# Designing a minibinder for a Knr4/Smi1-like protein

The target is a Knr4/Smi1-like domain-containing protein from Pseudomonadota.

Target sequence: MPFPIEEEYILATEKELNLVFPQSFKNKMLEENGGDVFIAEDYWQIFPFFDQSNQKRKIRTCNHLLHETKLARQWVGFPELAIAIARNGCGDYLIFLPYDHTPQTLSDAVYIWFHGTNEIQQVASDFKQLY

Starting binder: SFLDIFSSEGIREFLSGFSLRKAIRFLSSTYRFYSNFLKRFLELLEEMSEEDKEEVKDERKETERKVAILGELLKEYRKLKENSGDDDDDDDDD

The two are predicted to dock like this:
């Protein structure tokens, strides 16, 4: 159901965040900007990049990564530099974390942040393992 | 997937394997997500022409429908929890 997105809108989000997303995640989102994945015994709704190509796309992607990360960072214990990329409906998030030494580059690994315990668990070494 | 079956019946089936506490947490979190999504939707609409608003009215109706279904289910499940005698309920931790 999610539409493809033009690369320019992914680049716009990276510029606004001053971050580079993992290439495998960007490759998936170029073809399907959002959608669901099943991992760690749960369903995860992926947040889209904001697609400003027309009014329907703006509406369909207004719950985009930037907005949802801003909301997630309001939770006590949410990692300060984490980027939220999906939700499971129970308050947990799939996240990317930046490298310690290059904080403008998100690591390829996919993690869960557990709302109830503030635990972080790596669930994939690369997003391509989810598609 | 939960997203593939967005109806009262579909959501009940999805939740049938959850404890009542987990079901309420899911409904509360998901209701908040779609309510916030609708809020952002309406903010964008205020900047649109009447022609553009008409073009996206079905998307608006669908989002409002989702919020209404989740809201009613959340009320129902909270009432079931009250009737079950569970009194350690801090049901609005969100």
């Amino acid at each position: 159901m999610p539409f493809p997105i033009e690369e320019e809108y992914i680049l716009a989000t990276e510029k606004e965040l001053n971050l580079v997303f993992p290439q495998s995640f960007k490759n998936k989102m170029l073809e399907e900007n959002g959608g669901d994945v099943f991992i760690a015994e749960d369903y995860w709704q992926i947040f889209p990049f904001f697609d400003q190509s027309n009014q329907k796309r703006k509406i369909r992607t207004c719950n985009h990564l930037l907005h949802e990360t801003k909301l997630a960072r309001q939770w006590v214990g949410f990692p300060e530099l984490a980027i939220a990329i999906a939700r499971n409906g129970c308050g947990d998030y799939l996240i990317f974390l930046p490298y310690d030494h290059t904080p403008q580059t998100l690591s390829d690994a996919v993690y869960i942040w557990f709302h109830g315990t503030n635990e972080i668990q790596q669930v994939a070494s690369d997003f391509k393992q989810l598609y | 997937s939960f997203l593939d079956i967005f109806s009262s019946e579909g959501i009940r089936e999805f939740l049938s394997g959850f404890s009542l506490r987990k079901a309420i947490r899911f409904l509360s979190s998901t209701y908040r997500f779609y309510s916030n999504f609708l809020k952002r939707f309406l903010e964008l609409l205020e900047e649109m022409s009447e022609e553009d608003k008409e073009e996206v009215k079905d998307e608006r109706k669908e989002t409002e429908r989702k919020v209404a279904i989740l809201g009613e289910l959340l009320k129902e499940y909270r009432k079931l929890k009250e009737n079950s005698g569970d009194d350690d309920d801090d049901d609005d931790d969100d």

Every structure and binding outcome here is a prediction from a modeled interface, and none is measured.

## 1. Positions 37, 48 and 59

With tryptophan in place of the binder's Phe37, tyrosine in place of Met48 and proline in place of Glu59, the variant ranks far lower than the starting baseline. No reliable bound structure emerges. The original residues meet the target's Cys62 and Asn63, Gln55 and Ile59, and Arg60, respectively. Proline removes a salt bridge and may disrupt the binder's third helix, but the swaps cannot be judged separately.

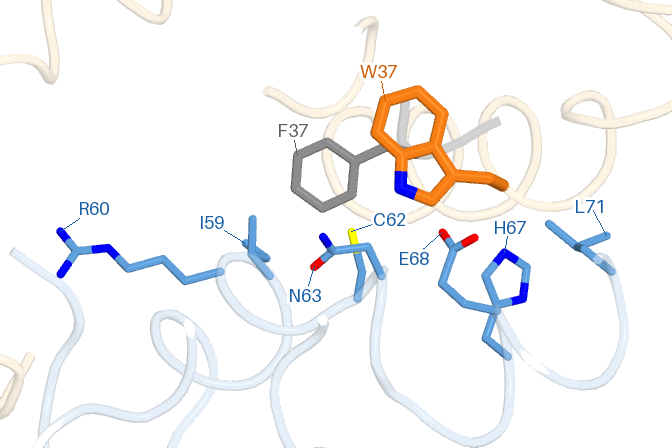
Tryptophan in place of Phe37 near the target's Cys62 and Asn63, with the old side chain gray, the new one orange and target residues blue. Only one of the repeated predictions is pictured each time, with dashes for its possible hydrogen bonds; the text counts only contacts that most of the models share.

## 2. Positions 29 and 59

Asparagine in place of Ser29 and aspartate in place of Glu59 are together predicted to be helpful. Serine hydrogen-bonds to the backbone of the target's Gly89, whereas the longer asparagine bonds to the target's Arg87 while resting against Gly89. Aspartate keeps the salt bridge to the target's Arg60. Either swap could supply the gain, and both enter the baseline.

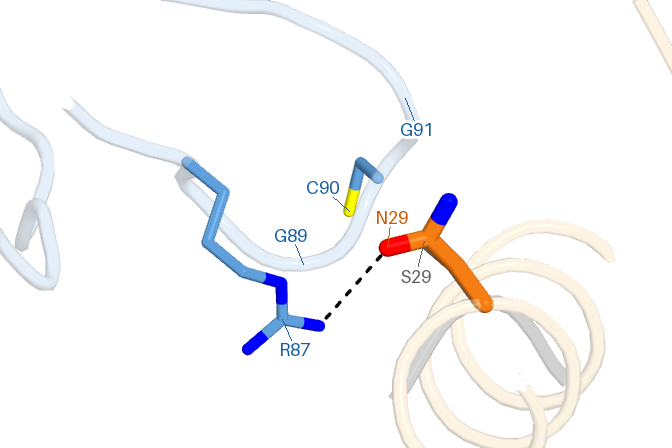
Asparagine in place of Ser29, with the target's Arg87, Gly89 and Cys90.

## 3. Position 40

Methionine in place of Arg40 is expected to reduce affinity sharply. Arginine hydrogen-bonds to the target's His67 and the backbone of its Cys62. Methionine still touches both but makes neither bond, and the binder's Asn29 also loses its bond to the target's Arg87. This site appears to need arginine's polar tip as well as its length.

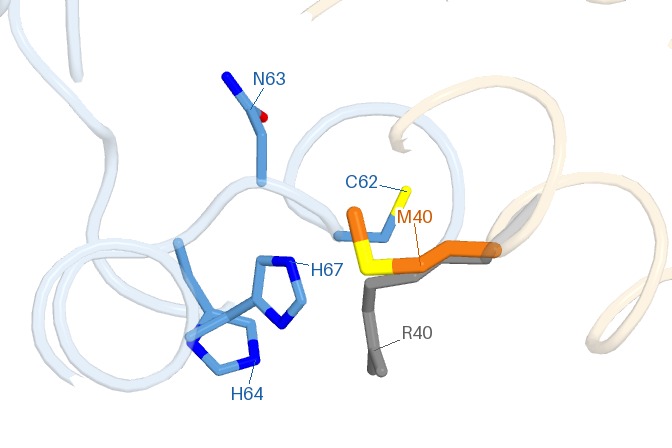
Methionine in place of Arg40, with the target's Cys62, Asn63 and His67.

## 4. Positions 3 and 34

A variant with methionine in place of Leu3 and phenylalanine in place of Tyr34 is predicted to bind much more weakly. Both original residues meet the target's Gln45, leucine by packing and tyrosine through a hydrogen bond. Neither replacement keeps a stable contact, and the binder shifts on the target. The missing hydroxyl may contribute, though its effect is not isolated.

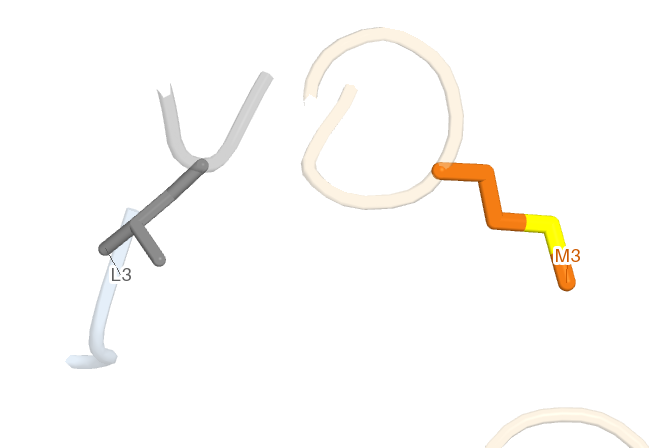
Methionine in place of Leu3, with the old binder laid onto the new pose and no target residue near enough to draw.

## 5. Positions 26 and 94

Threonine in place of Phe26, paired with leucine in place of Asp94, is predicted to be very harmful. Phenylalanine covers the target's Gly89 and Cys90, while the smaller threonine reaches only Gly89. Asp94, at the binder's tail, merely grazes the target's His115, and leucine makes no lasting contact. Losing the ring seems the likelier cause.

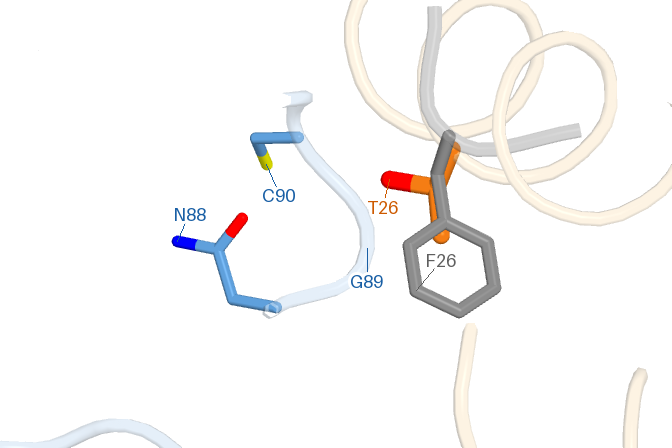
Threonine in place of Phe26, with the target's Asn88, Gly89 and Cys90.

## 6. Positions 33, 52 and 93

This variant has aspartate in place of Phe33, threonine in place of Asp52 and methionine in place of Asp93, and it ranks far lower. It cannot be placed on the target with confidence. In the baseline, Phe33 nestles among the target's Gln45, Phe47, Asn63, Glu68 and Arg87, Asp52 touches the target's Gln55, and Asp93 has no steady partner. A small acid near Glu68, where a ring once sat, is the main suspect.

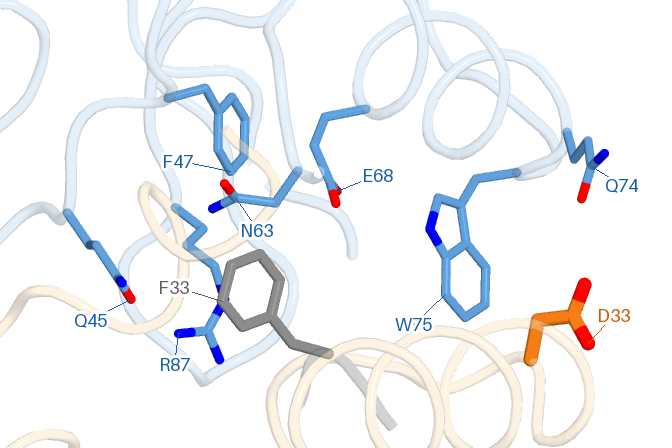
Aspartate in place of Phe33, with the variant laid onto the earlier pose near the target's Phe47, Glu68 and Arg87.

## 7. Positions 3, 33 and 40

Lysine in place of Leu3, tyrosine in place of Phe33 and lysine in place of Arg40 are jointly predicted to be strongly deleterious. Lys3 leaves the target's Gln45 and just brushes its Asp36, while Tyr33 touches only the target's Gln45 and Arg87. Lys40 keeps the positive charge but loses the bonds to the target's Cys62 and His67. The parallel with methionine points toward position 40.

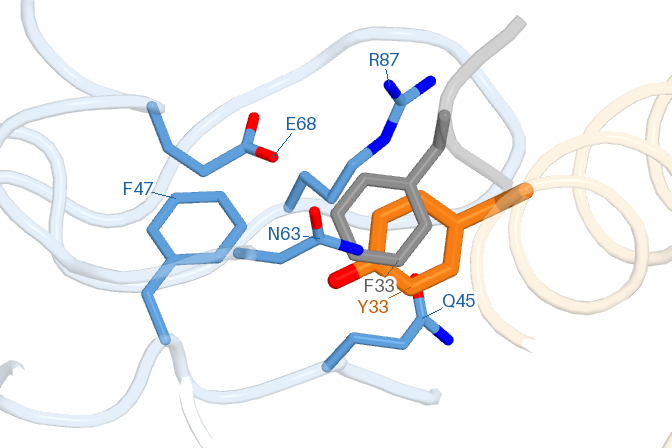
Tyrosine in place of Phe33, with the target's Gln45, Phe47, Asn63, Glu68 and Arg87.

## 8. Position 26

With valine in place of Phe26, the binder is predicted to bind more weakly. Valine hardly reaches the target's Gly89 and Cys90, and the binder's Ser1, Lys22 and Tyr34 lose contacts too. Since valine is also hydrophobic, this target loop probably needs the reach of a larger side chain.

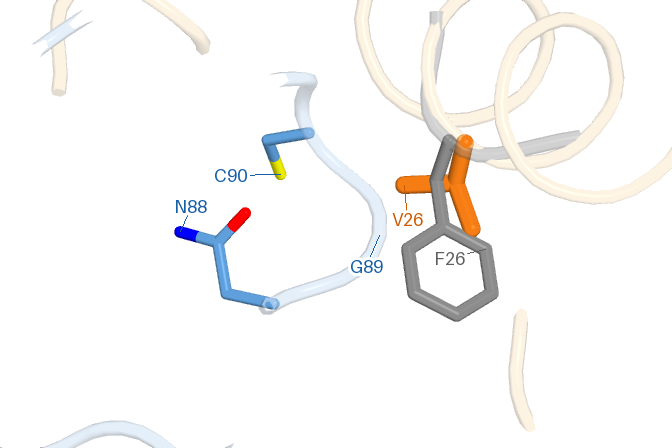
Valine in place of Phe26, with the target's Asn88, Gly89 and Cys90.

## 9. Position 41

Histidine in place of Phe41 is expected to enhance affinity. It preserves the packing against the target's Ile59 and adds a hydrogen bond to that residue's backbone. The binder's third helix also gains contacts, including a salt bridge from Asp59 to the target's Lys56. A less bulky side chain may let this end settle more closely. His41 joins the baseline.

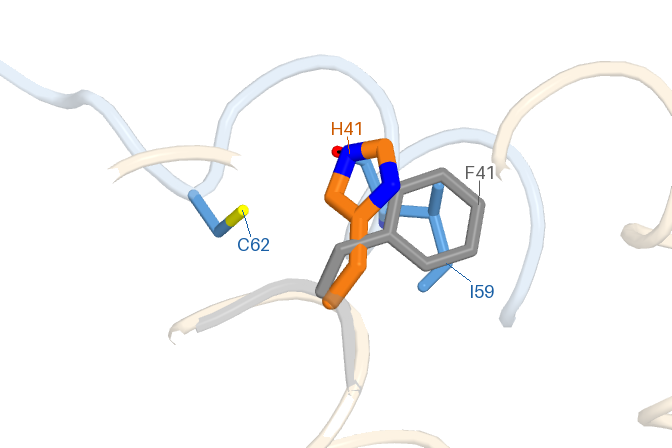
Histidine in place of Phe41, with the target's Ile59 and Cys62.

## 10. Position 4

Leucine in place of Asp4 is predicted to be neutral. It removes a negative charge close to the target's Asp36 but makes no steady contact itself. Any repulsion in this binder loop seems to cost little, and the baseline keeps aspartate.

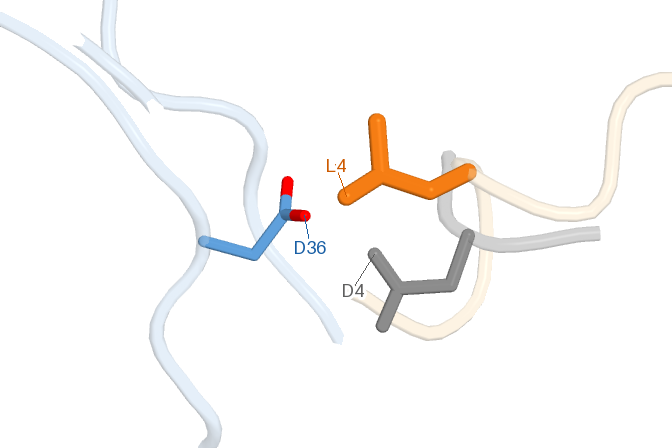
Leucine in place of Asp4, with the target's Asp36.

## 11. Positions 2 and 33

Leucine in place of Phe2 and tyrosine in place of Phe33 leave the ranking about level. Phe2 only skims the target around Tyr43, so leucine's lack of contact gives up little. Tyrosine here keeps all of Phe33's partners, suggesting that the pocket accepts either ring and that tyrosine alone does not explain variant 7. Neither swap is kept.

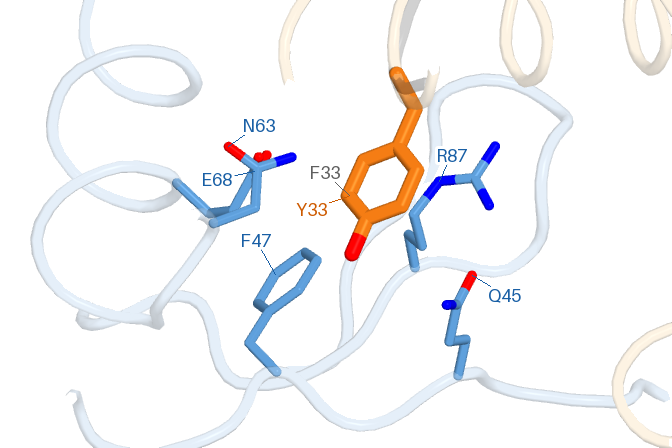
Tyrosine in place of Phe33, with the target's Gln45, Phe47, Asn63, Glu68 and Arg87.

## 12. Positions 30, 37 and 48

The combination of asparagine in place of Thr30, lysine in place of Phe37 and phenylalanine in place of Met48 is predicted to be harmless. Asn30 retains the bond to the target's Arg87 and adds one to its Gly89 backbone. Lys37 still lies against the target's Cys62 and Asn63, presumably using its hydrocarbon stem, and Phe48 against the target's Gln55 and Ile59. The binder's Tyr34 loses its hydrogen bond, so that bond may be dispensable. The baseline stands.

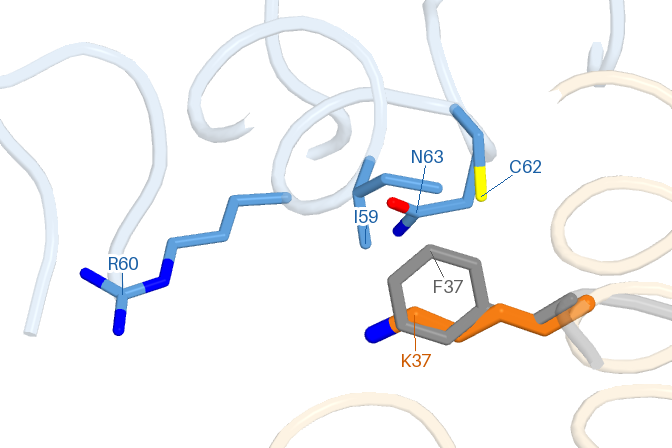
Lysine in place of Phe37, with the target's Ile59, Arg60, Cys62 and Asn63.

## 13. Position 59

Asparagine in place of Asp59 ranks lower. It still touches the target's Ile59, but the salt bridges to the target's Lys56 and Arg60 disappear, as does a backbone bond from the binder's Glu55. The two side chains are similar in shape, so the missing negative charge is the likely cause.

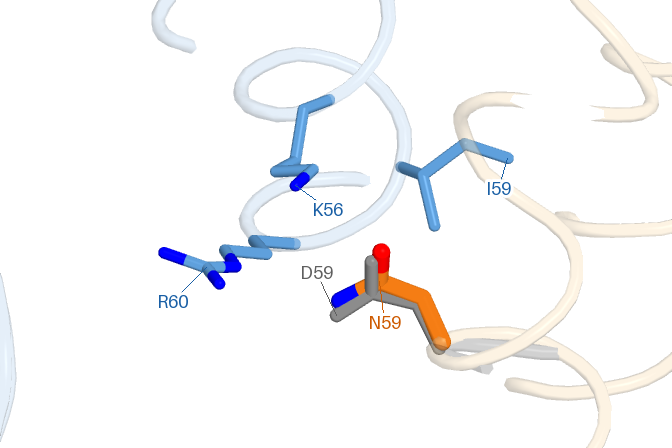
Asparagine in place of Asp59, with the target's Lys56, Ile59 and Arg60.

## 14. Positions 5, 41 and 82

With aspartate in place of Ile5, isoleucine in place of His41 and lysine in place of Glu82, the variant is predicted to bind more tightly. Positions 5 and 82 have no steady target contact before or after. Isoleucine packs against the target's Ile59 without histidine's hydrogen bond, which therefore seems unnecessary. The contacts do not explain the gain, and all three swaps enter the baseline together.

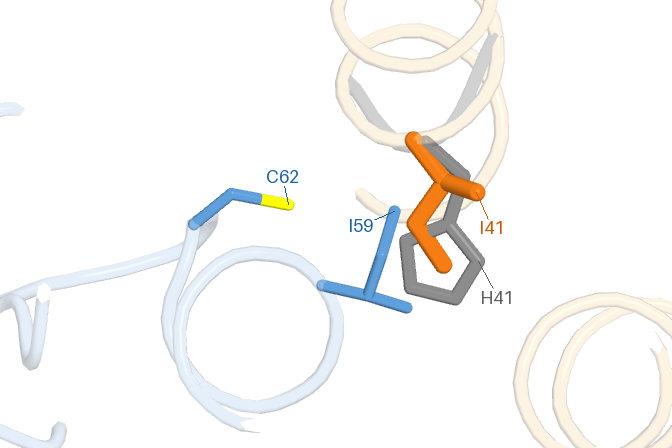
Isoleucine in place of His41, with the target's Ile59 and Cys62.

## 15. Positions 44 and 56

Tryptophan in place of Leu44 and isoleucine in place of Val56 are together expected to reduce affinity. Tryptophan adds the target's Phe50 to leucine's partners, Lys58, Ile59 and Cys62, while Ile56 keeps valine's contacts. However, the binder's Phe26 loses the target's Cys90, and its Met48 loses the target's Gln55. The extra bulk may unsettle the fit.

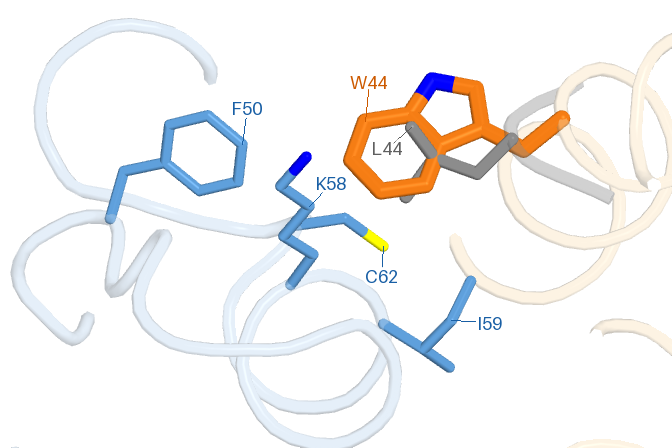
Tryptophan in place of Leu44, with the target's Phe50, Lys58, Ile59 and Cys62.

## 16. Positions 3 and 26

Lysine in place of Leu3, combined with tryptophan in place of Phe26, ranks about the same as the baseline. Tryptophan covers the target's Gly89 and Cys90 and bonds to its Asn88 backbone, consistent with a preference for large rings. Lys3 keeps the target's Asp36 but loses Gln45, and the binder's Ser1 loses its contacts. Gains and losses may cancel, and neither swap is retained.

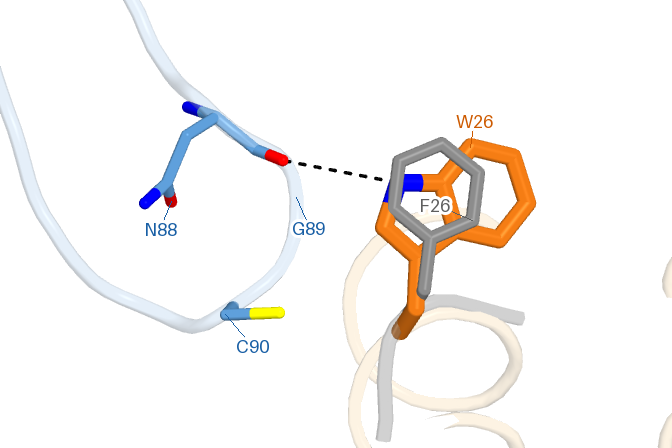
Tryptophan in place of Phe26, with the target's Asn88, Gly89 and Cys90.

## 17. Positions 37, 45 and 59

Tyrosine in place of Phe37, glutamate in place of Leu45 and glutamate in place of Asp59 are predicted to be neutral overall. Tyrosine keeps the ring's packing and adds bonds to the backbone of the target's Ile59 and Arg60. Position 45 scarcely touches the target either way. The binder's Glu59 loses both salt bridges, though its remaining charge or tyrosine's new bonds may compensate. The baseline is unchanged.

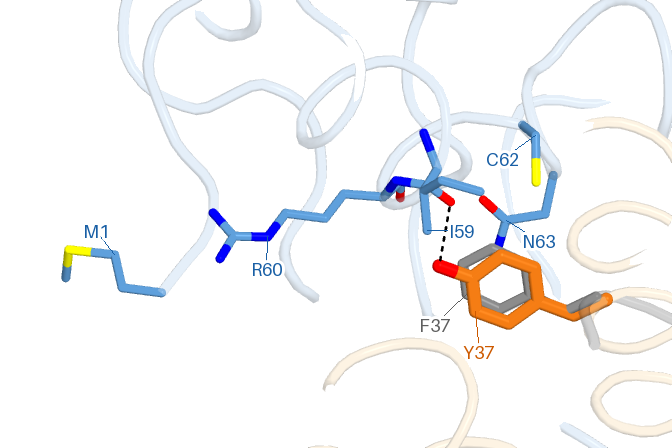
Tyrosine in place of Phe37, with the target's Ile59, Arg60, Cys62 and Asn63.

## The resulting design

Variant 14 is the best overall, ranking far higher than the start with a confidently predicted interface. It differs from the start at Asp5, Asn29, Ile41, Asp59 and Lys82.

Final binder: SFLDDFSSEGIREFLSGFSLRKAIRFLSNTYRFYSNFLKRILELLEEMSEEDKEEVKDDRKETERKVAILGELLKEYRKLKKNSGDDDDDDDDD

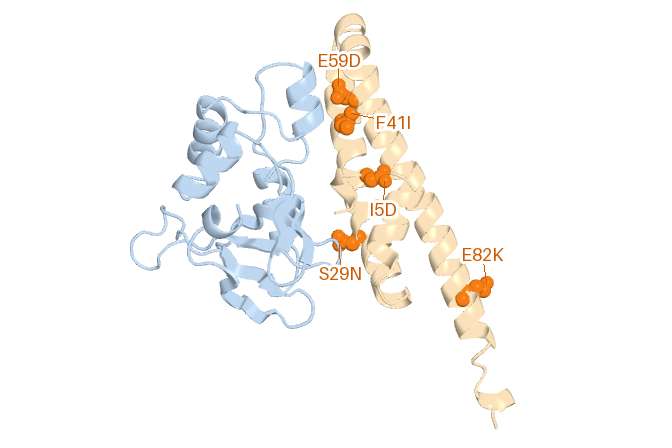
The final complex, with the target pale blue, the binder pale orange and side chains that differ from the start as orange spheres.

## What this target wants

The binder's second helix carries most of the modeled interface. The predictions favor a large aromatic residue at 26 over the target's Gly89 and Cys90, and phenylalanine or tyrosine at 33 beside its Phe47 and Arg87. They favor arginine at 40 for the target's Cys62 backbone and His67, with hydrogen-bonding side chains at 29 and 30 facing Arg87.

Around the target's Ile59, the preferred binder has medium-sized hydrophobic residues at 41, 44 and 56. In the third helix, an acid at 59, best supported as aspartate, complements the target's Lys56 and Arg60. Binder positions 37 and 48 appear more flexible.

The predictions argue against shrinking the binder's Phe26, replacing Arg40 or neutralizing Asp59. Aspartate at 33, proline at 59, phenylalanine at 34 and added bulk at 44 and 56 also look risky, although each appears only alongside other swaps.